# Side-chain replacements in a minibinder against acyl-CoA thioesterase II

The starting design is a 94-residue helical minibinder that sits against loops, strands and a helix of acyl-CoA thioesterase II from Gammaproteobacteria. All structures and binding effects described here are computed predictions, not experimental observations.

Target sequence: MNFDLNQLITHLKVEKIGELHFRGRNLPGKRRAVFGGQVVAQALSAAIQTAPADRLPHSLHCHFLRPGNIALPIEFDVTVIRDGGSFSLRQVSALQDGKTIFLATVSFQVPEHGLQHQLPAPEMEPRETMISEWEFWQQVQQERPELTYLRPDNFTALDILSHFRPGVDAPAPQQDPQQSFWFKANGQLQTQADHLLVVAFQSDLLFLNTALHAHPYTLIDPEVQAASLDHCLWFYDHIDATDWLYYHMRSPLSGGGRGLNHGYFYTESGKLVASTAQEGLMRVRR

Starting design: GIAERIFEKLLDILDEAEDDDDDDFGLSIGQEVFLERLIYVIKENVSEEEKEEFEEFVEENEERFQKLSLRNLEEIAEELVELGIEEAEEVLNR

A model of the two together, with the target as the first chain:
């Protein structure tokens, strides 16, 4: 089975079924719940399709209210909140079977130039020190075949490199919890909006796991109840998701049954092009 | 047969989980893997016709399976062991 970049983008670009109403189909896979990054990207697509053509999203804020059921399409309802001279705001509700599963607001800005600054990018781990998702799943198939349920049906859409650790990922807790991916879309993208959908989709991948690195548990530990609760995403400049991007994540705090995570997307040259924040539910049951 | 006893126990546990529906976060990744290992063990211990029936049962009850707790998953494994399905003990022992 081959789920390439064109098929990914086609699924992330939701179908218009009314003036402010859209329908998204779920990405294929063996998992029973919809990946949160799919819903973020599909909601962003719905918002983009209702906004004036002269502006792009610069900010998205959302809440994950219920797990998405992979057996049902997702309907997206958009509310036009504002269309100003420079800014627009949209509210997007995602529904399945009459229940709201996700709620977002998306702000748009007409491109403009202004004052600039950026903190230095972190030292980026070289790509040659990481393994690909393909290499990771080959190792999993040999050493921990019970975990292959988690493998997506198709990895040809995105190239992702990281320090994947199948089945042995409970090292000593980190005092400065971090994780990083290198990633790029494998192919061509047509518009800036398409690049933003890929970043939004990728932004949720394992993000909540960053806080868990402070503790002697992993996401595959059945005693751990973990789920993304909210998500914030800011876009700053032109993004080329067909070139390598470094997604660097850190967790400043665990508490109250949650973990807080901050993320940053950098180009190879160290230019900050997007940032994220998210709390994840993080409960340990015994 | 054994399949009928498995289905009865599953329905009882699914009904039990439905009564405590105040959190709606779904199964975590580790709990999904736990469940999938149990589904695999069940399918390997029933007839080919019963495999198809069981797969349909899982599809028809997908939302109910998403409401299972870790304790519910452990109960399923324990019931399978009591029915003589030794592979379920390996799932319990993680």
């Amino acid at each position: 089975m081959n789920f390439d970049l064109n098929q990914l983008i086609t699924h992330l670009k939701v179908e218009k079924i009314g003036e402010l109403h859209f329908r998204g189909r779920n990405l294929p896979g063996k998992r029973r719940a919809v990946f949160g990054g799919q819903v973020v990207a599909q909601a962003l697509s719905a918002a983009i399709q209702t906004a004036p053509a002269d502006r792009l999203p610069h900010s998205l804020h959302c809440h994950f209210l219920r797990p998405g059921n992979i057996a049902l399409p997702i309907e997206f309802d958009v509310t036009v909140i504002r269309d100003g001279g420079s800014f627009s705001l949209r509210q997007v509700s995602a529904l399945q079977d009459g229940k709201t599963i996700f709620l977002a607001t998306v702000s748009f800005q007409v491109p403009e130039h202004g004052l600039q600054h950026q903190l230095p990018a972190p030292e980026m781990e070289p790509r040659e020190t990481m393994i690909s998702e393909w290499e990771f799943w080959q190792q999993v198939q040999q050493e921990r075949p019970e975990l292959t349920y988690l493998r997506p049906d198709n990895f040809t859409a995105l190239d992702i490199l990281s320090h994947f650790r199948p089945g042995v990922d409970a090292p000593a807790p980190q005092q400065d919890p971090q994780q990083s991916f290198w990633f790029k879309a494998n192919g061509q993208l047509q518009t800036q909006a398409d690049h933003l959908l890929v970043v939004a989709f990728q932004s949720d991948l394992l993000f909540l796991n960053t806080a868990l690195h402070a503790h002697p548990y992993t996401l595959i530990d059945p005693e751990v109840q973990a789920a993304s609760l909210d998500h914030c995403l800011w876009f700053y400049d032109h993004i080329d998701a067909t070139d390598w991007l470094y997604y660097h994540m850190r967790s400043p705090l665990s508490g109250g049954g949650r973990g807080l995570n901050h993320g940053y997307f950098y180009t190879e040259s160290g230019k900050l092009v997007a940032s994220t924040a998210q709390e994840g539910l993080m409960r340990v049951r015994r | 047969g054994i399949a009928e006893r498995i289905f009865e126990k599953l329905l009882d546990i699914l009904d039990e989980a439905e009564d405590d529906d105040d959190d709606d976060f779904g199964l975590s990744i580790g709990q999904e893997v736990f469940l999938e290992r149990l589904i695999y063990v069940i399918k390997e211990n029933v007839s080919e016709e019963e495999k198809e029936e069981f797969e349909e049962f899982v599809e028809e009850n997908e939302e109910r399976f998403q409401k299972l707790s870790l304790r519910n998953l452990e109960e399923i494994a324990e019931e399978l062991v009591e029915l003589g399905i030794e592979e379920a003990e390996e799932v319990l022992n993680r």

Binder helix 2 supplies much of the interface. Its I29, V33 and F34 cover a nonpolar surface formed by target L147, L150, L219 and P222, while its E32 and E36 pair with target R31 and R32, respectively. In the preceding loop, binder F25 rests against target A227, L229 and L281. Binder S28, G30 and Q31 hydrogen-bond to the target backbone, and helices 3 and 4 and the terminal R94 add further contacts.

Round 1. The helix 1 replacement I2M leaves predicted affinity about the same. Neither isoleucine nor methionine holds a contact with the target, and the starting design is retained.

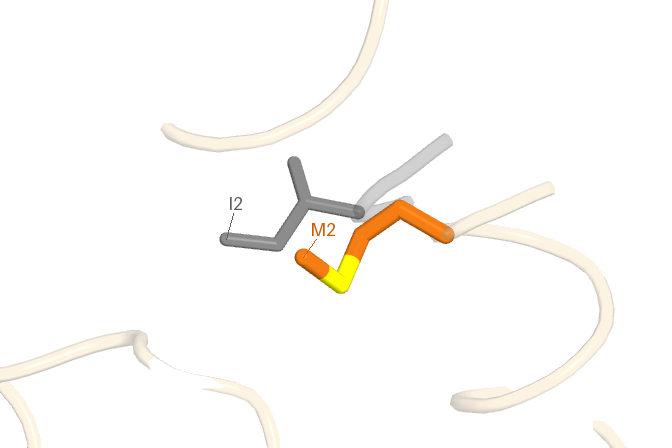
I2M, with no target residue near enough to draw; close-ups show the old side chain in gray, the new one in orange and target residues in blue. The close-ups each come from a single predicted structure, whose polar contacts are dashed; the description keeps to bonds found in a majority of the models.

Round 2. With I39K in helix 2, the design ranks about level with the start. The isoleucine only grazes target R32, and the lysine finds no lasting partner. Target R32 loses its salt bridge to binder E36 but gains packing from binder Q66, changes that may offset each other. I39 stays.

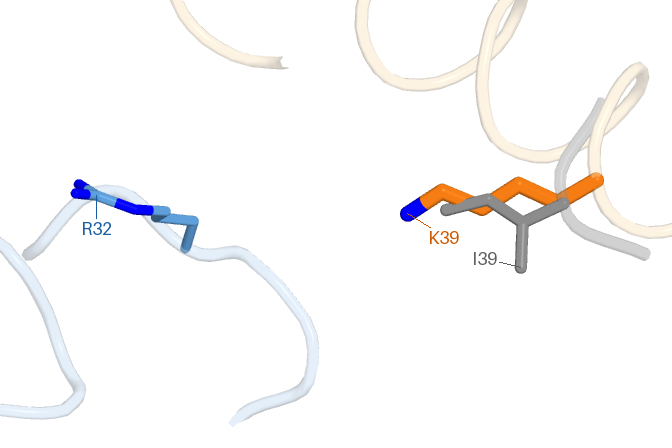
I39K beside target R32.

Round 3. E62N, in helix 3, is predicted to boost binding. The glutamate packs against target R32 and forms a salt bridge with it, whereas the asparagine hydrogen-bonds to that residue's backbone and to target N69. A short amide that both donates and accepts hydrogen bonds may fit this loop better than a charge does. Binder D24 also gains contact with target P67. This becomes the best design so far.

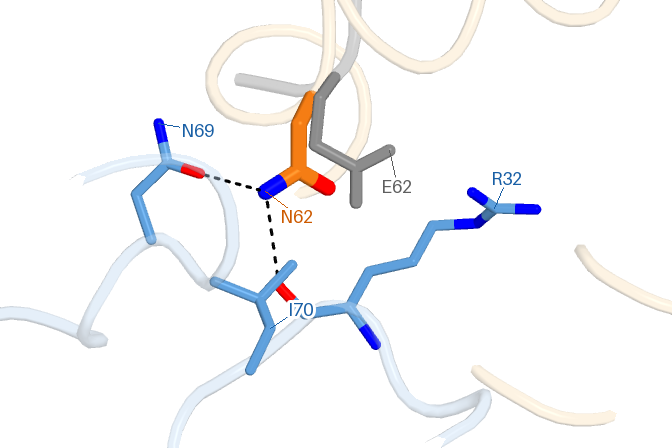
E62N with target R32, N69 and I70.

Round 4. D23N and F25Y in the loop, together with E36V in helix 2, make the modelled interaction weaker. N23 loses a marginal contact with target R283, and Y25 packs against target L229 and L281 as the phenylalanine does. V36 still touches target Y149 but cannot form the salt bridge to target R32. That loss is a plausible cause, although a hydroxyl near the leucines could also cost something. None of the three is kept.

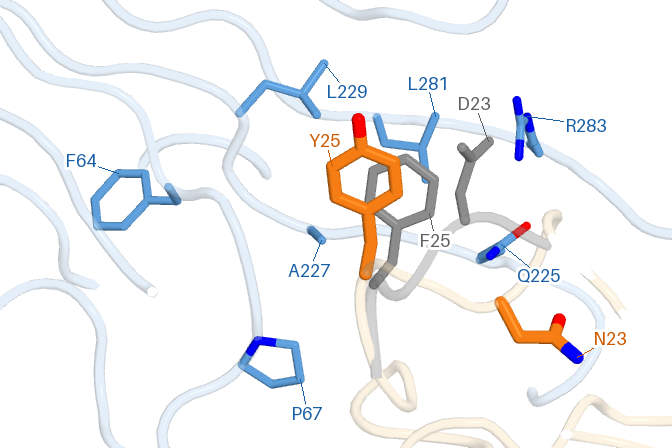
F25Y and D23N among target residues including L229, L281 and R283.

Round 5. V33I, in helix 2, has no appreciable effect on predicted binding. The larger side chain keeps target L147, trades target L150 for Y149 and I220, and comes with a backbone hydrogen bond to Y149. One nonpolar arrangement appears to substitute for another, and V33 remains.

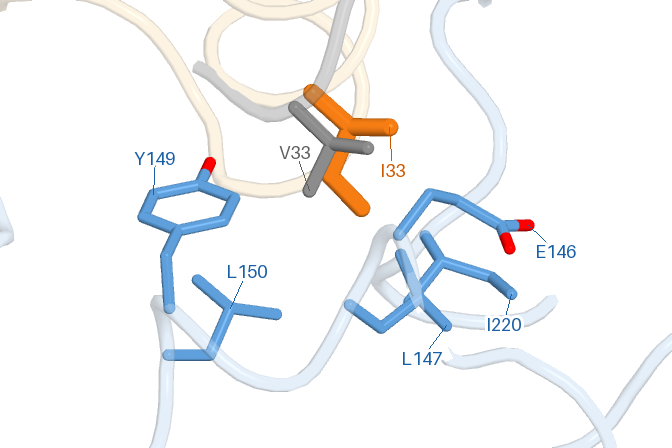
V33I with target E146, L147, Y149, L150 and I220.

Round 6. After E32F in helix 2, E74D in helix 4 and R94F at the terminus, predicted affinity is far lower. F32 lies against target R31, Y149 and L150 but lacks the glutamate's salt bridge to R31 and hydrogen bond to Y149. F94 gives up the salt bridge to target E223 and packing against target P222, while position 74 has no stable contact in either form. Binder N62 also loses its hydrogen bonds. Aromatic packing seemingly cannot repay these polar losses, though no single replacement can be blamed. The set is discarded.

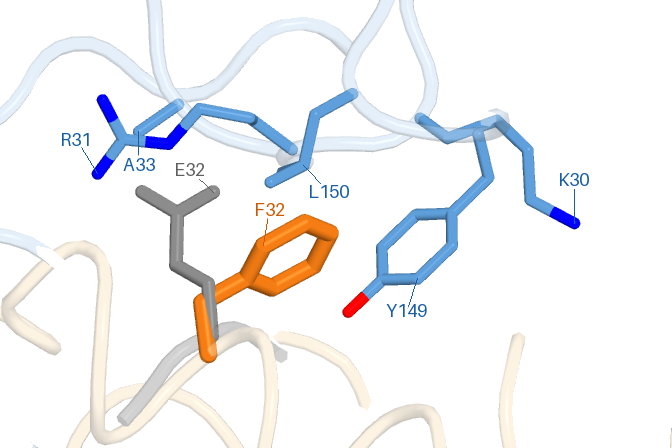
E32F with target K30, R31, A33, Y149 and L150.

Round 7. On its own, the loop replacement D23N ranks about the same as the best design so far. The faint contact with target R283 disappears, as does binder D24's contact with target P67. This suggests that the decline in round 4 involves F25Y, E36V or both. D23N is not adopted in this round.

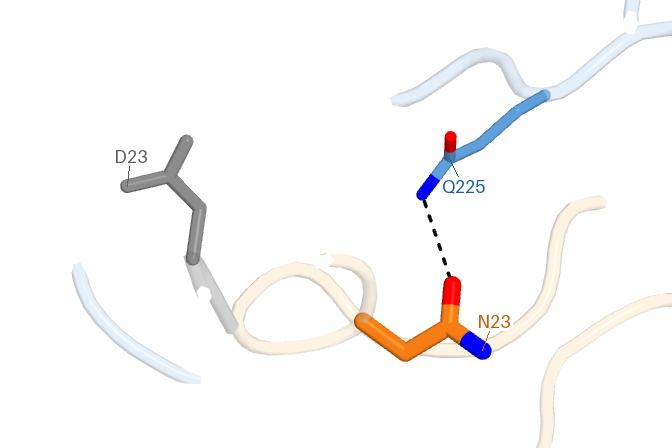
D23N near target Q225, with the old binder superimposed on the new pose.

Round 8. N62Q lengthens the helix 3 amide by one carbon, and the modelled interaction is essentially unchanged. The glutamine leans on target R32 without the asparagine's hydrogen bonds, so those bonds alone do not explain round 3. Since both amides fare alike, removing the negative charge may matter more. N62 is retained.

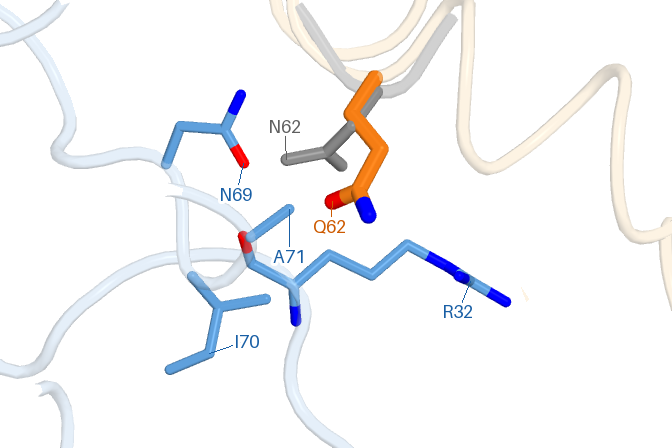
N62Q with target R32, N69, I70 and A71.

Round 9. Combining D23N in the loop, I29E in helix 2 and Q66I in helix 3 gives higher predicted affinity. E29 preserves the packing against target L150 and L219 while its carboxylate adds a salt bridge to target R31. Where Q66 only brushes target R32 and A33, I66 settles against both and against target P67 and N69. N23 has no lasting contact and is neutral alone, so the gain probably comes from the new charge pair, the added packing or both. All three are carried forward in the new best design so far.

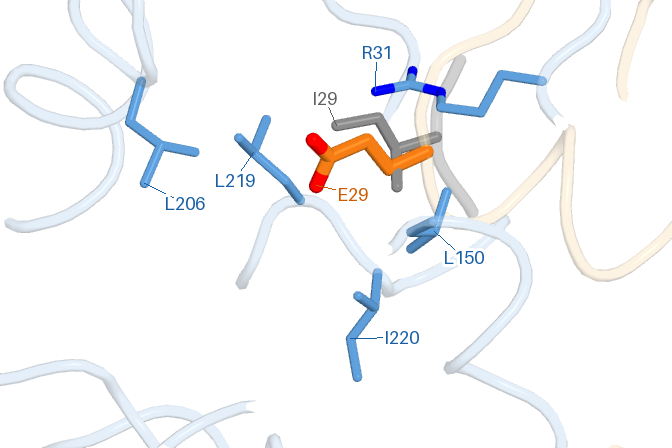
I29E with target R31, L150, L206, L219 and I220.

Round 10. I2Q, V33I and V58I, in helices 1, 2 and 3, leave the ranking about where it is. Position 2 remains out of contact, and position 58 only skims target R32 with either side chain. I33 adds target Y149 to its contacts, while binder N62 and I66 each lose some packing. The replacements are set aside.

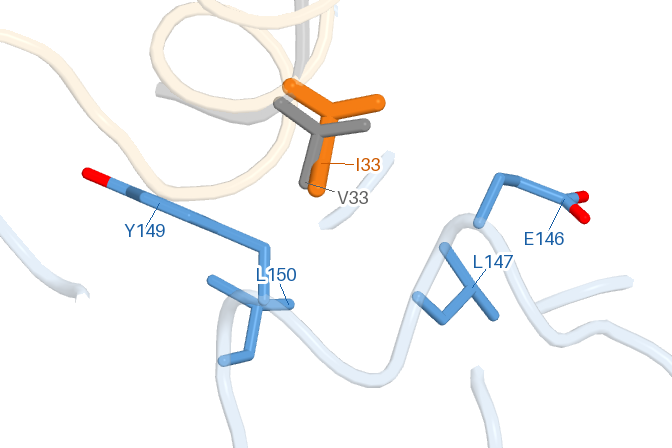
V33I with target E146, L147, Y149 and L150.

Round 11. F25V in the loop, with Q31H and E32D in helix 2, is predicted to diminish binding sharply. The smaller V25 reaches target L281 but no longer L229. H31 rests against target Q225, without the glutamine's hydrogen bonds to the backbone of target P222 and V224. D32 keeps the salt bridge to target R31 but loses target Y149. Side-chain reach and geometry may matter at all three sites, but their effects cannot be separated. None is kept.

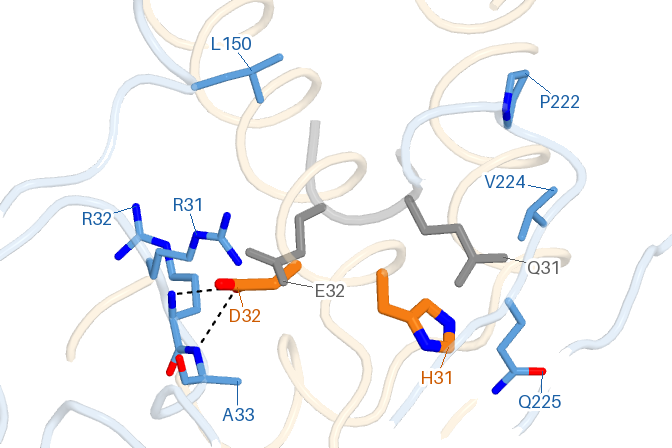
E32D and Q31H among target residues including R31, P222, V224 and Q225.

Round 12. The design with S28W in the loop, V33D in helix 2 and N62L in helix 3 ranks far lower. It cannot be placed reliably on the target, so its contacts are unknown. Beforehand, S28 fits against target V224, Q225 and A226, V33 covers target L147 and L150, and N62 hydrogen-bonds to target R32 and N69. Crowding by tryptophan, a charge against leucines and loss of the amide are all possible causes. The set is dropped.

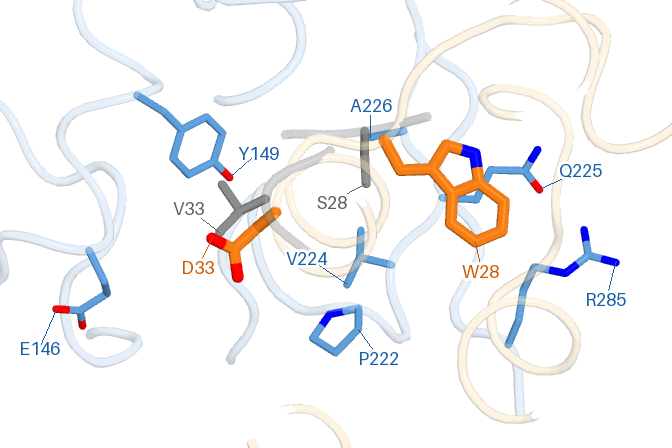
S28W and V33D with target residues including Y149, V224, Q225 and A226.

Round 13. With E32M and I39Q in helix 2 and V58W in helix 3, the modelled interaction gets much weaker. M32 touches target R32 in place of the glutamate's polar links to target R31 and Y149. Q39 gains a hydrogen bond to target R32, which W58, like the valine, hardly reaches. Every variant that replaces binder E32 ranks far lower, which points to that residue, although it is never changed alone. These replacements are not retained.

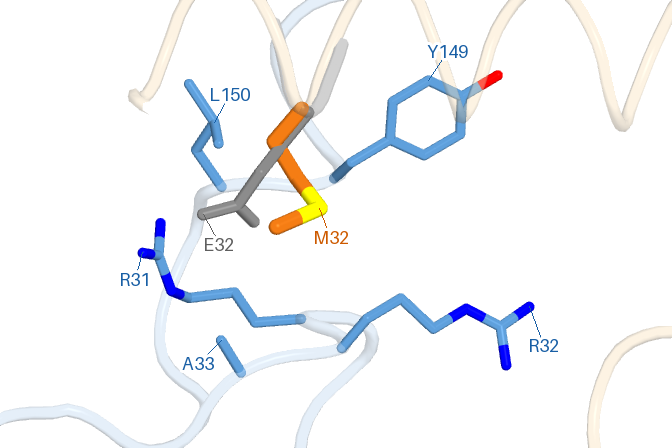
E32M with target R31, R32, A33, Y149 and L150.

Round 14. R71K, in helix 4, makes little difference to predicted affinity. The arginine has no stable partner, and the lysine carries the same charge with only a glancing contact to target R285. R71 stays.

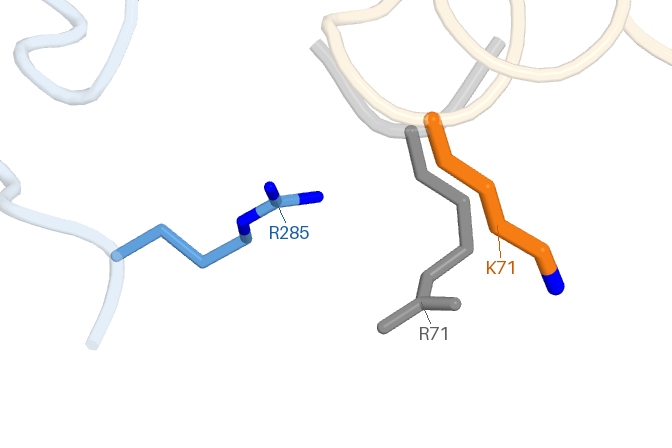
R71K near target R285.

Round 15. V33I, now alone on the round 9 design, ranks about the same. The isoleucine keeps target L147 and L150 and adds Y149, so this patch seems to accept an extra carbon without rewarding it. V33 is retained.

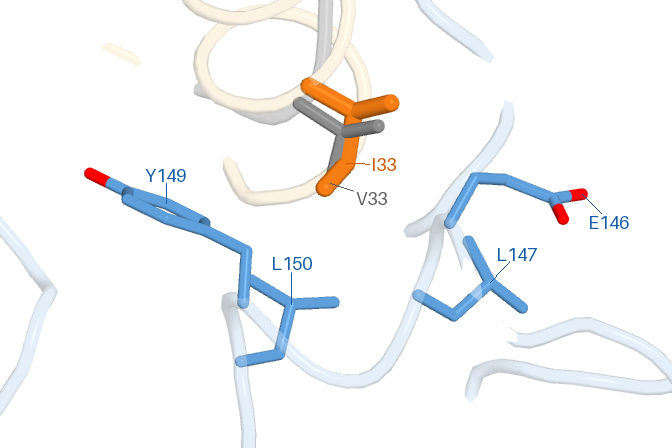
V33I beside target E146, L147, Y149 and L150.

The best design overall comes from round 9 and carries D23N, I29E, E62N and Q66I. It ranks far higher than the start, and its interface is predicted with confidence.

Final design: GIAERIFEKLLDILDEAEDDDDNDFGLSEGQEVFLERLIYVIKENVSEEEKEEFEEFVEENNERFIKLSLRNLEEIAEELVELGIEEAEEVLNR

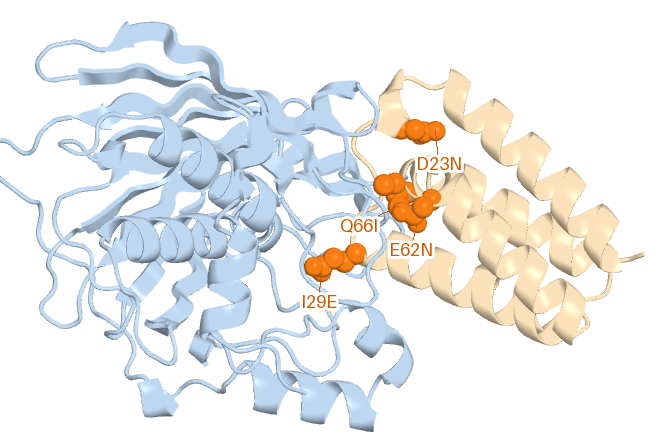
The final complex, with the target in pale blue, the binder in pale orange and side chains that differ from the start as orange spheres.

Against this target, the predictions favor glutamates at binder positions 29, 32 and 36, facing target R31 and R32, with position 32 also reaching target Y149. In helix 3 they favor a neutral amide at 62, the only gain traced to a single replacement, and probably a nonpolar side chain at 66. Binder F25 and valine or isoleucine at 33 cover the target's leucines, S28, G30 and Q31 engage its backbone, and R94 pairs with target E223. The replacements tried at binder positions 2, 23 and 71 matter little.

The evidence on what to avoid comes only from combined replacements. It argues against shortening or neutralizing binder E32, removing the charge at 36 or 94, replacing F25 or Q31, and placing bulk at 28 or a negative charge at 33.